Scientist: The target is the addiction module toxin RelE from Burkholderiales: MAALKVVKTDQFLADLEDVVMFIAQDNVLAAIDMEQHVHSQVDSLVDPNFPRRIGRVPGTLELVVHPNYVVVLQQTNTTVTAFNVLHVARQYP

The starting design is a nanobody of 125 residues: EVQLVESGGGVVQPGGSLRLSCAASGFLIRDTWLYWYRQAAGIERELIAAISPLGRWTYVDSVKGRFTISRDNSENTMYLQMNSLRAEDTGLYYCARSERAGTSTGYPGPMYRSWGQGTLVTVSS

In silico complex, binder last:
């Protein structure tokens, strides 16, 4: 299977920054580790076999990066795009 | 070629101030997270401050209120203003960014932090 191109939108980057800064209010080291972790997990989506699940919104996939956070994805035959970082309990119905 | 060059270290008495610089080349600092770390003799480097692409900042508790991270995008340089210095602030100070190692498979490599050479800060009475 061919590698996918990984694309990160401006909204994904802004959402991630919001998450990082929220965590940093209590634990700066955990916040910076989360920033690195989320990027690393999204970059791993280049491998079509790296786990991603069917998203709650039809037509999307999700990457679980933390028990409380998911990355919303859209994937074609050649590209996977990270659109958002959402808090699981607060931002999903 | 990506390079980070720290400067501005020196010897200062407790309570004194220093301003460190991190001059970057090979990339634009406005597009990345940047970090300051420090390393005292015999211990691992520790994160002390970070600045985001959107210009937001965070500090570890041990330096909050005493240190200020900033950047000048036109000079492609990050700064660390250190005030009220204490003996425990002595160490080698590094600036860093995350950087991806290449691979031969077409997959992106793992992310890791790129480091400068460090600048020495000594706080002694």
């Amino acid at each position: 299977m061919a590698a996918l191109k990984v694309v990160k939108t401006d909204q994904f980057l802004a959402d991630l920054e919001d998450v990082v800064m929220f965590i940093a209010q209590d634990n700066v080291l955990a916040a910076i580790d989360m920033e690195q972790h989320v990027h690393s997990q999204v970059d791993s989506l280049v491998d079509p076999n790296f786990p991603r699940r069917i998203g709650r919104v039809p037509g999307t996939l999700e990457l679980v990066v933390h028990p409380n956070y998911v990355v919303v994805l859209q994937q074609t035959n050649t590209t996977v795009t990270a659109f958002n970082v959402l808090h699981v309990a607060r931002q999903y119905p | 070629e990506v390079q980070l060059v720290e400067s501005g270290g020196g010897v200062v008495q407790p309570g004194g101030s220093l301003r460190l610089s991190c001059a970057a080349s090979g990339f634009l600092i406005r597009d990345t997270w940047l970090y300051w770390y420090r390393q005292a003799a015999g211990i691992e480097r520790e994160l002390i401050a970070a600045i985001s692409p959107l210009g937001r900042w965070t500090y570890v508790d041990s330096v909050k209120g005493r240190f200020t991270i900033s950047r000048d995008n036109s000079e492609n340089t990050m700064y660390l203003q250190m005030n009220s210095l204490r003996a425990e602030d002595t160490g080698l100070y590094y600036c860093a960014r995350s950087e991806r190692a290449g691979t031969s498979t077409g997959y992106p490599g793992p992310m890791y932090r790129s480091w400068g050479q460090g600048t020495l800060v000594t706080v002694s009475s």

How does it sit on the target?

Colleague: The structures and binding outcomes here all come from prediction, not measurement. Numbering is sequential along each chain, with no antibody scheme.

The binder lies against a helical face. Its CDR1 residues Trp33 and Tyr35 and framework Leu47 gather around target Ile32. In CDR2, Ser52, Leu54 and Arg56 surround target Glu17. CDR3 reaches target Gln36, His39, Asp43 and Val46.

Scientist: The first variant is p.Trp33Tyr + p.Ser98Val. Binder Trp33 touches target Val20, Ile32 and Glu35, hydrogen bonding to the last, while Ser98 in CDR3 hydrogen bonds to target Gln36. Does the variant lose affinity?

Colleague: No, it gains predicted affinity and becomes the running best. The pose shifts. Tyr33 touches target Glu17, Val20, Met21, Ile32 and Glu35, and Val98 meets target Val28, Leu29 and Ile32. Binder Ala50 and Ser52 also pick up target Met21, while binder Tyr35 trades Ile32 for Val28. Better coverage of this hydrophobic surface may outweigh the lost hydrogen bonds, though neither change can be credited alone.

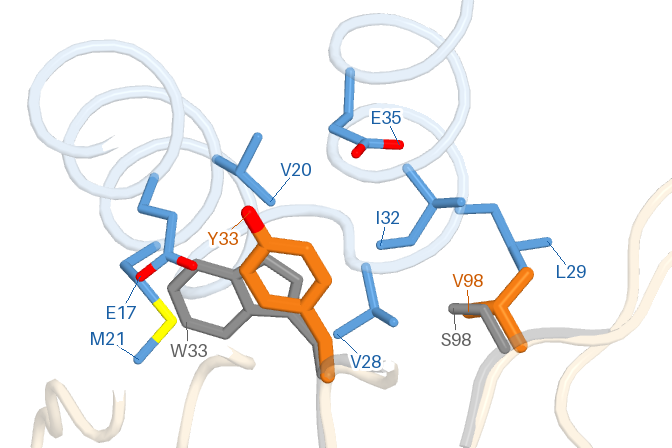
The p.Trp33Tyr + p.Ser98Val changes, with the old binder laid onto the new pose, old side chains in gray, new ones in orange, and target residues including Met21, Val28 and Ile32 in blue. In every panel, a dashed line is a polar contact in that particular model; some don't hold up in repeat predictions, and the text doesn't count them.

Scientist: Binder Ser52 hydrogen bonds to target Glu17 and lies against Met21. Tighter or looser binding after p.Ser52Phe?

Colleague: Far looser, by prediction, and the complex cannot be modelled with confidence. Phenylalanine has no hydroxyl to offer Glu17, and its ring is probably too large for the space.

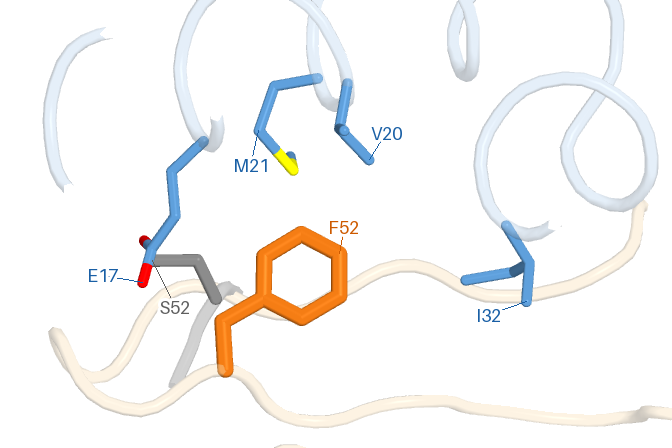
The p.Ser52Phe change beside target Glu17, Val20, Met21 and Ile32.

Scientist: Trp57 in CDR2 only grazes target Met21. Does p.Trp57Thr weaken or strengthen binding?

Colleague: It strengthens predicted binding and is carried forward. Thr57 has the same marginal contact, so the interface doesn't explain the gain. Threonine generally suits beta strands and might support the local backbone.

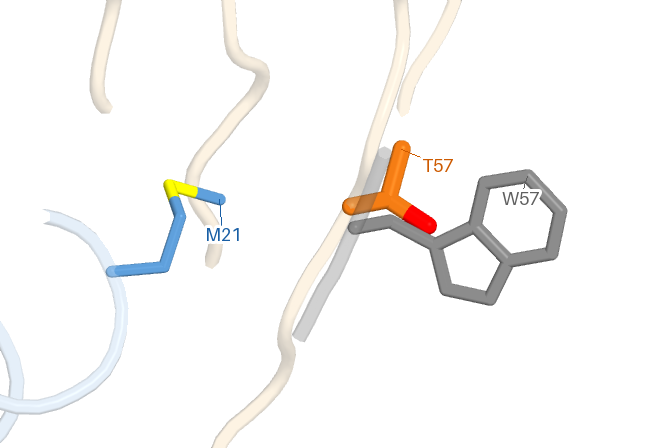
The p.Trp57Thr change near target Met21.

Scientist: Binder Leu54 rests on target Leu13, Ala14 and Glu17, with a backbone hydrogen bond to that glutamate. Does p.Leu54Val cost affinity?

Colleague: Yes, the predicted loss is large, and no reliable pose emerges. Valine is still hydrophobic, but it is shorter and branches next to the backbone, so it may fail to reach the surface leucine covers.

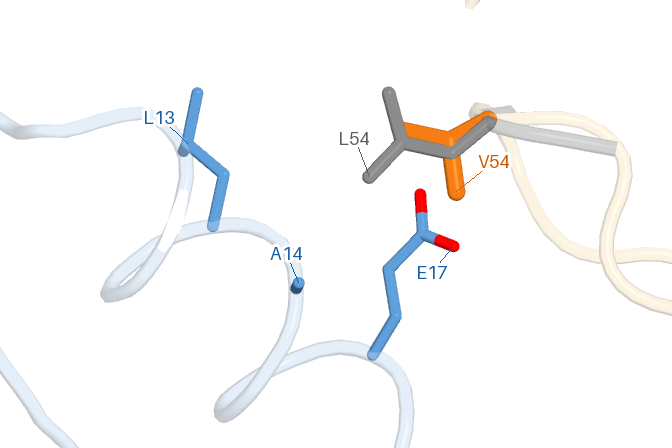
The p.Leu54Val variant laid onto the earlier pose, with target Leu13, Ala14 and Glu17.

Scientist: In the running best, Arg100 of CDR3 forms a salt bridge with target Asp33 and a hydrogen bond with Gln36. Tighter or looser after p.Arg100His?

Colleague: Much looser in the prediction, with the binder's placement uncertain. Histidine is shorter and mostly neutral, so it probably supplies neither the reach nor the charge for those partners.

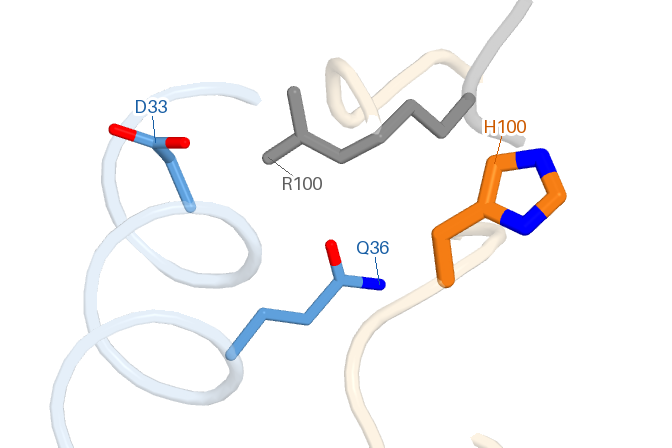
The p.Arg100His variant laid onto the earlier pose, with target Asp33 and Gln36.

Scientist: Met111, also in CDR3, lies against target Leu29, Ile32 and Asp33. Does p.Met111Leu weaken or strengthen binding?

Colleague: It strengthens computed binding and joins the running best. Leu111 keeps Ile32 and Asp33 but gives up Leu29, so added contact isn't the reason. Leucine is less flexible than methionine and may lose less freedom on settling against the helix.

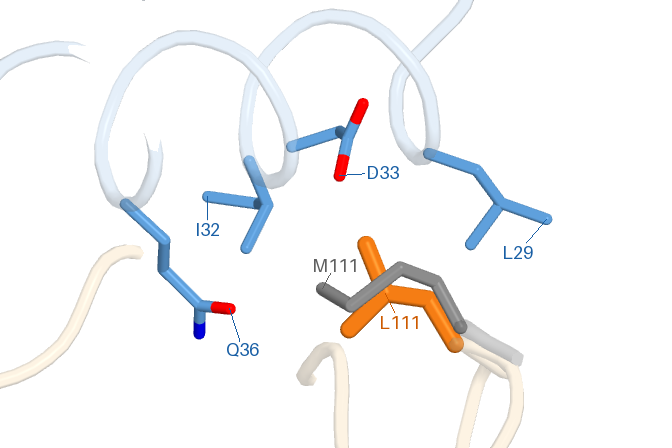
The p.Met111Leu change with target Leu29, Ile32, Asp33 and Gln36.

Scientist: Leu34 in CDR1 has no consistent contact with the target. Does the p.Leu34Met variant lose affinity?

Colleague: Yes, predicted affinity falls sharply. Met34 makes no lasting contact either, so the contacts offer no explanation. This position usually points into a nanobody's core, and altering it could disturb its neighbours Tyr33 and Tyr35.

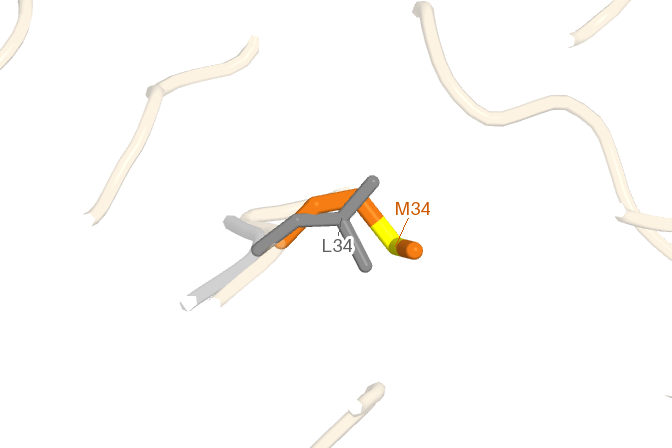
The p.Leu34Met change, with no target residue close enough to draw.

Scientist: Pro53 in CDR2 just brushes target Glu17. Tighter or looser after p.Pro53Asn?

Colleague: Far looser is the prediction, without a trustworthy pose. So slight a contact hardly accounts for that. Proline restricts the backbone and may hold binder Ser52 and Leu54 in position around Glu17.

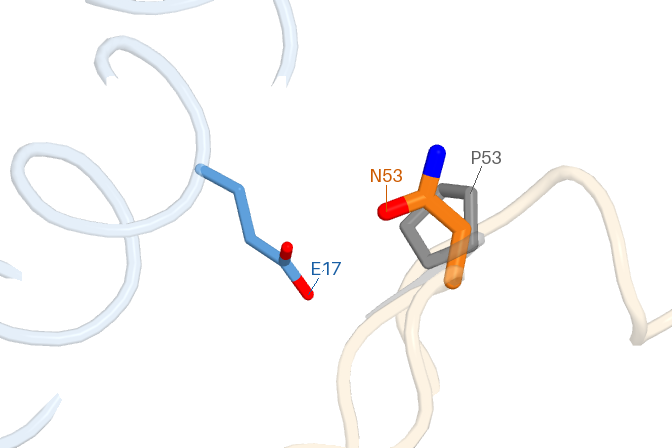
The p.Pro53Asn change near target Glu17.

Scientist: Binder Leu54 now touches target Ala14 and Glu17 and retains its backbone hydrogen bond. Does p.Leu54Arg weaken or strengthen binding?

Colleague: It greatly weakens modelled binding, although Arg54 keeps those contacts. It forms no salt bridge with Glu17. Elsewhere, binder Tyr33 loses target Glu17 and Ile32, and binder Ala50 loses Met21, while binder Thr58 and Leu111 gain Gln25 and Leu29, respectively. The long, charged side chain may fit this spot poorly and unsettle the central packing.

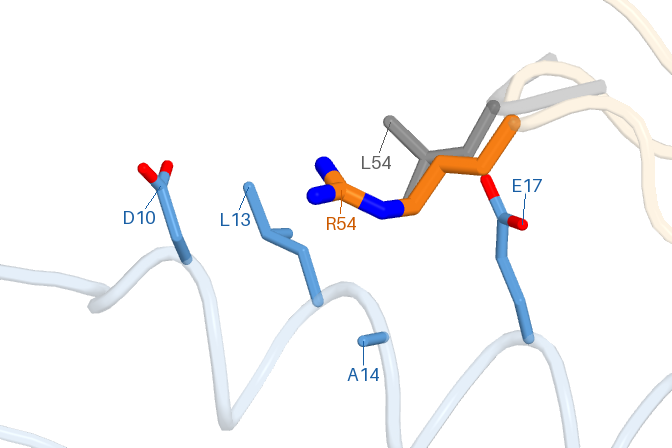
The p.Leu54Arg change with target Asp10, Leu13, Ala14 and Glu17.

Scientist: Take p.Leu54Arg + p.Leu111Phe, replacing the leucine on target Ala14 and Glu17 and the one on Ile32 and Asp33. Is affinity lost?

Colleague: Yes, predicted affinity is far below the running best. Both new residues keep the old contacts, and Phe111 adds target Leu29. Binder Tyr33 and Thr58 gain hydrogen bonds to target Glu35 and Gln25, respectively, but Tyr33 again loses Glu17 and Ile32. Arg54 alone could account for the drop, so phenylalanine's own effect stays unclear.

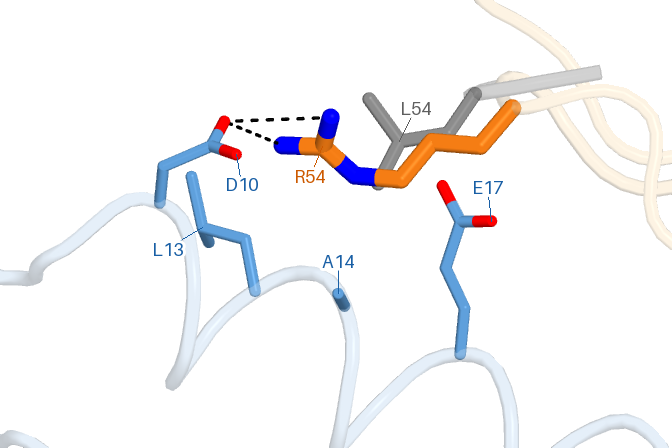
The p.Leu54Arg change in this paired variant, with target Asp10, Leu13, Ala14 and Glu17.

Scientist: In p.Leu54Arg + p.Tyr107Glu, the same CDR2 leucine changes along with a CDR3 tyrosine that now has no stable target contact. Tighter or looser?

Colleague: Much looser, as computed. Arg54 touches target Leu13, Ala14 and Glu17 and keeps the backbone bond, Glu107 finds no regular partner, and binder Arg56 loses target Ala14. Binder Tyr33 keeps its packing here, so that disturbance cannot explain every Arg54 result. Arginine remains the likely liability, for reasons the contacts leave open.

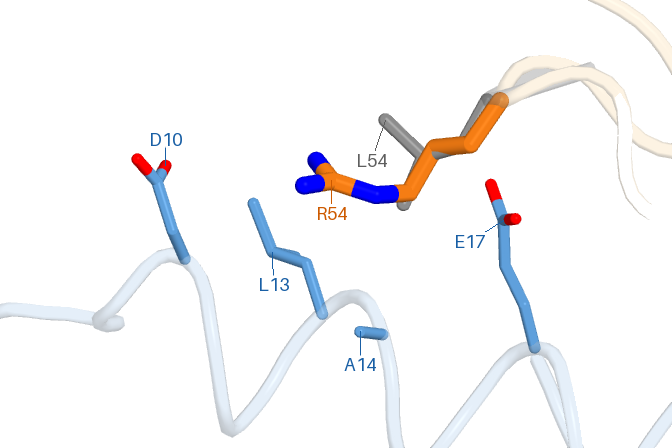
The p.Leu54Arg change from this pair, beside target Asp10, Leu13, Ala14 and Glu17.

Scientist: Binder Leu111 sits against target Ile32 and Asp33. Does p.Leu111Ser weaken or strengthen binding?

Colleague: It weakens predicted binding severely, leaving no dependable pose. Small, polar serine probably cannot cover Ile32 as leucine and methionine do.

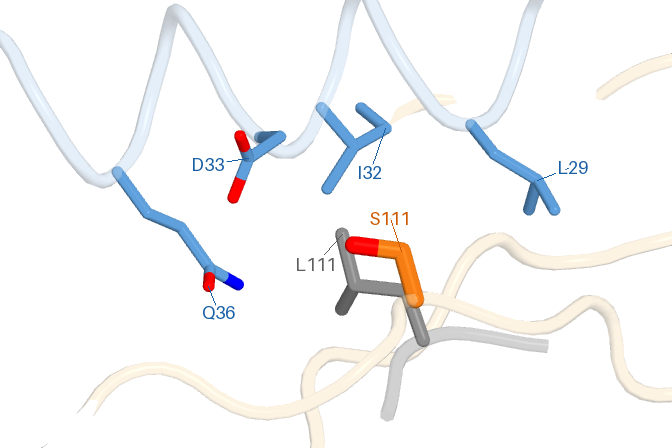
The p.Leu111Ser variant laid onto the earlier pose, with target Leu29, Ile32, Asp33 and Gln36.

Scientist: Arg113 in CDR3 leans on target Leu29. Does the p.Arg113Leu variant lose affinity?

Colleague: No, it is expected to gain affinity, and it becomes the running best. Leu113 only skims target Val28 and Leu29. The benefit may therefore come from removing a charge beside a hydrophobic patch, more than from new packing.

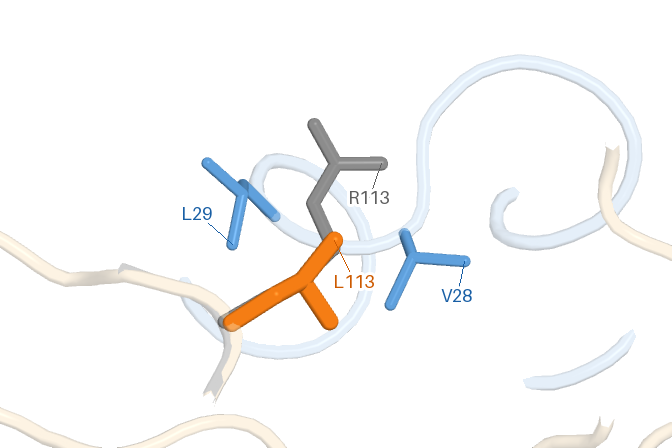
The p.Arg113Leu change near target Val28 and Leu29.

Scientist: Binder Ser52 still hydrogen bonds to target Glu17 and touches Met21. Tighter or looser after p.Ser52Arg?

Colleague: Far looser in the model, with no convincing placement of the binder. Arginine could in principle pair with glutamate, but there is probably no room for it here.

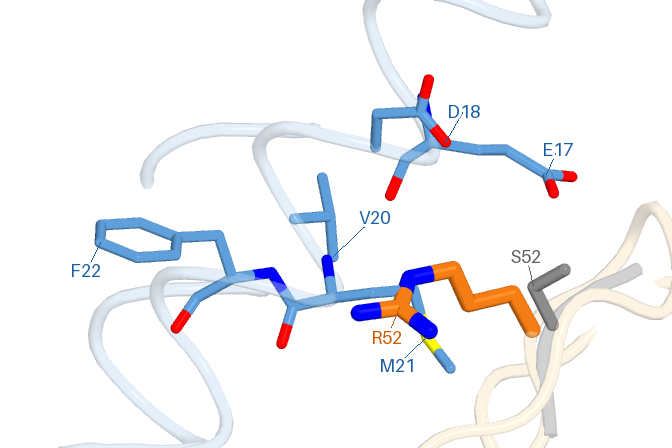
The p.Ser52Arg variant laid onto the earlier pose, with target residues including Glu17, Asp18 and Met21.

Scientist: Thr32 in CDR1 makes no sustained contact with the target. Does p.Thr32Asn weaken or strengthen binding?

Colleague: Neither; predicted binding is about steady, and the running best keeps threonine. Asn32 doesn't engage the target either. Binder Arg56 gains a hydrogen bond to the backbone of target Ala14 and loses its packing against Asp18, which may be an even trade.

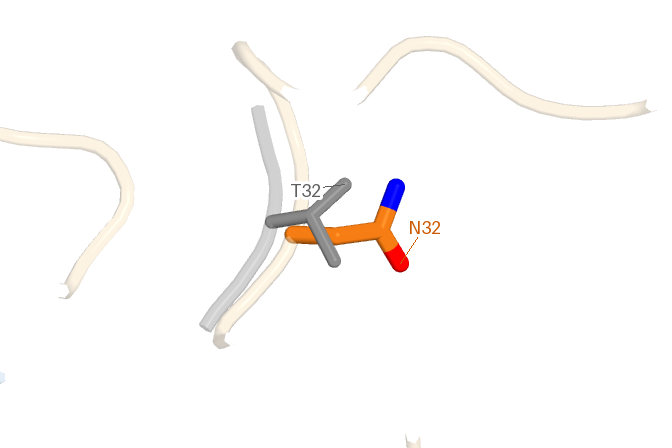
The p.Thr32Asn change, with no target residue near enough to show.

Scientist: And p.Ser52Lys, replacing the serine that meets target Glu17 and Met21? Does it lose affinity?

Colleague: Yes, the computed loss is large, and the pose is unresolved. Lysine fares like arginine and phenylalanine, which suggests that the position needs serine's small size, its hydroxyl, or both.

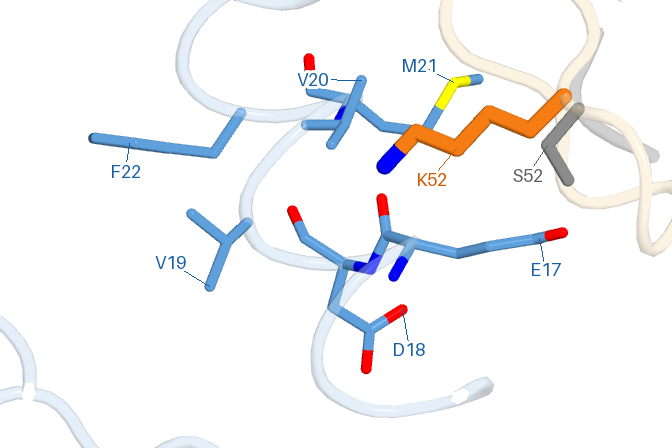
The p.Ser52Lys variant laid onto the earlier pose, with target residues including Glu17, Val20 and Met21.

Scientist: Which design comes out best overall?

Colleague: The one carrying p.Trp33Tyr + p.Trp57Thr + p.Ser98Val + p.Met111Leu + p.Arg113Leu. It is predicted to bind far better than the start, with a confidently modelled interface.

Its sequence is: EVQLVESGGGVVQPGGSLRLSCAASGFLIRDTYLYWYRQAAGIERELIAAISPLGRTTYVDSVKGRFTISRDNSENTMYLQMNSLRAEDTGLYYCARVERAGTSTGYPGPLYLSWGQGTLVTVSS

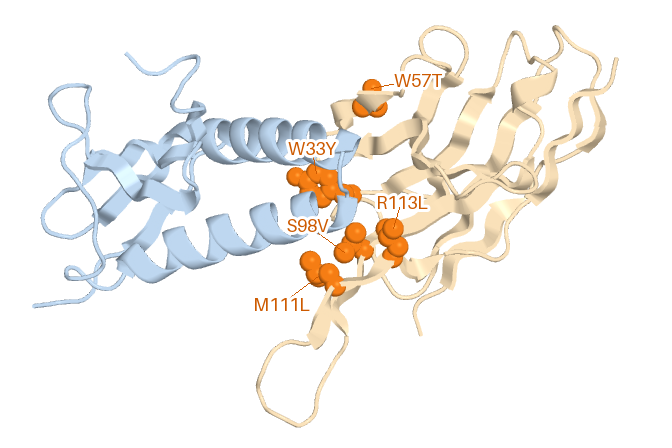
The whole final complex, with the target in pale blue, the binder in pale orange, and side chains that differ from the start as orange spheres.

Scientist: What does this target want from a binder?

Colleague: The predictions favor hydrophobic cover over target Val20, Met21, Val28, Leu29 and Ile32. Binder Tyr33 and Val98, favored as a pair, provide it along with Tyr35, Leu47, Ala50, Thr58 and Leu111. At 111, leucine does better than methionine and far better than serine.

Polar anchors flank that patch. On one side, binder Ser52 and the backbone at Leu54 hydrogen bond to target Glu17, while binder Arg56 pairs with Glu17 and Asp18. On the other, the long, positive Arg100 reaches target Asp33 and Gln36.

Where the binder makes little or no contact, the predictions favor keeping Leu34 and Pro53, with threonine at 57 and leucine at 113. They argue against bulky residues at 52, valine or arginine at 54, and histidine at 100. Even beside an acidic target residue, they favor a side chain that fits over one that merely brings the opposite charge.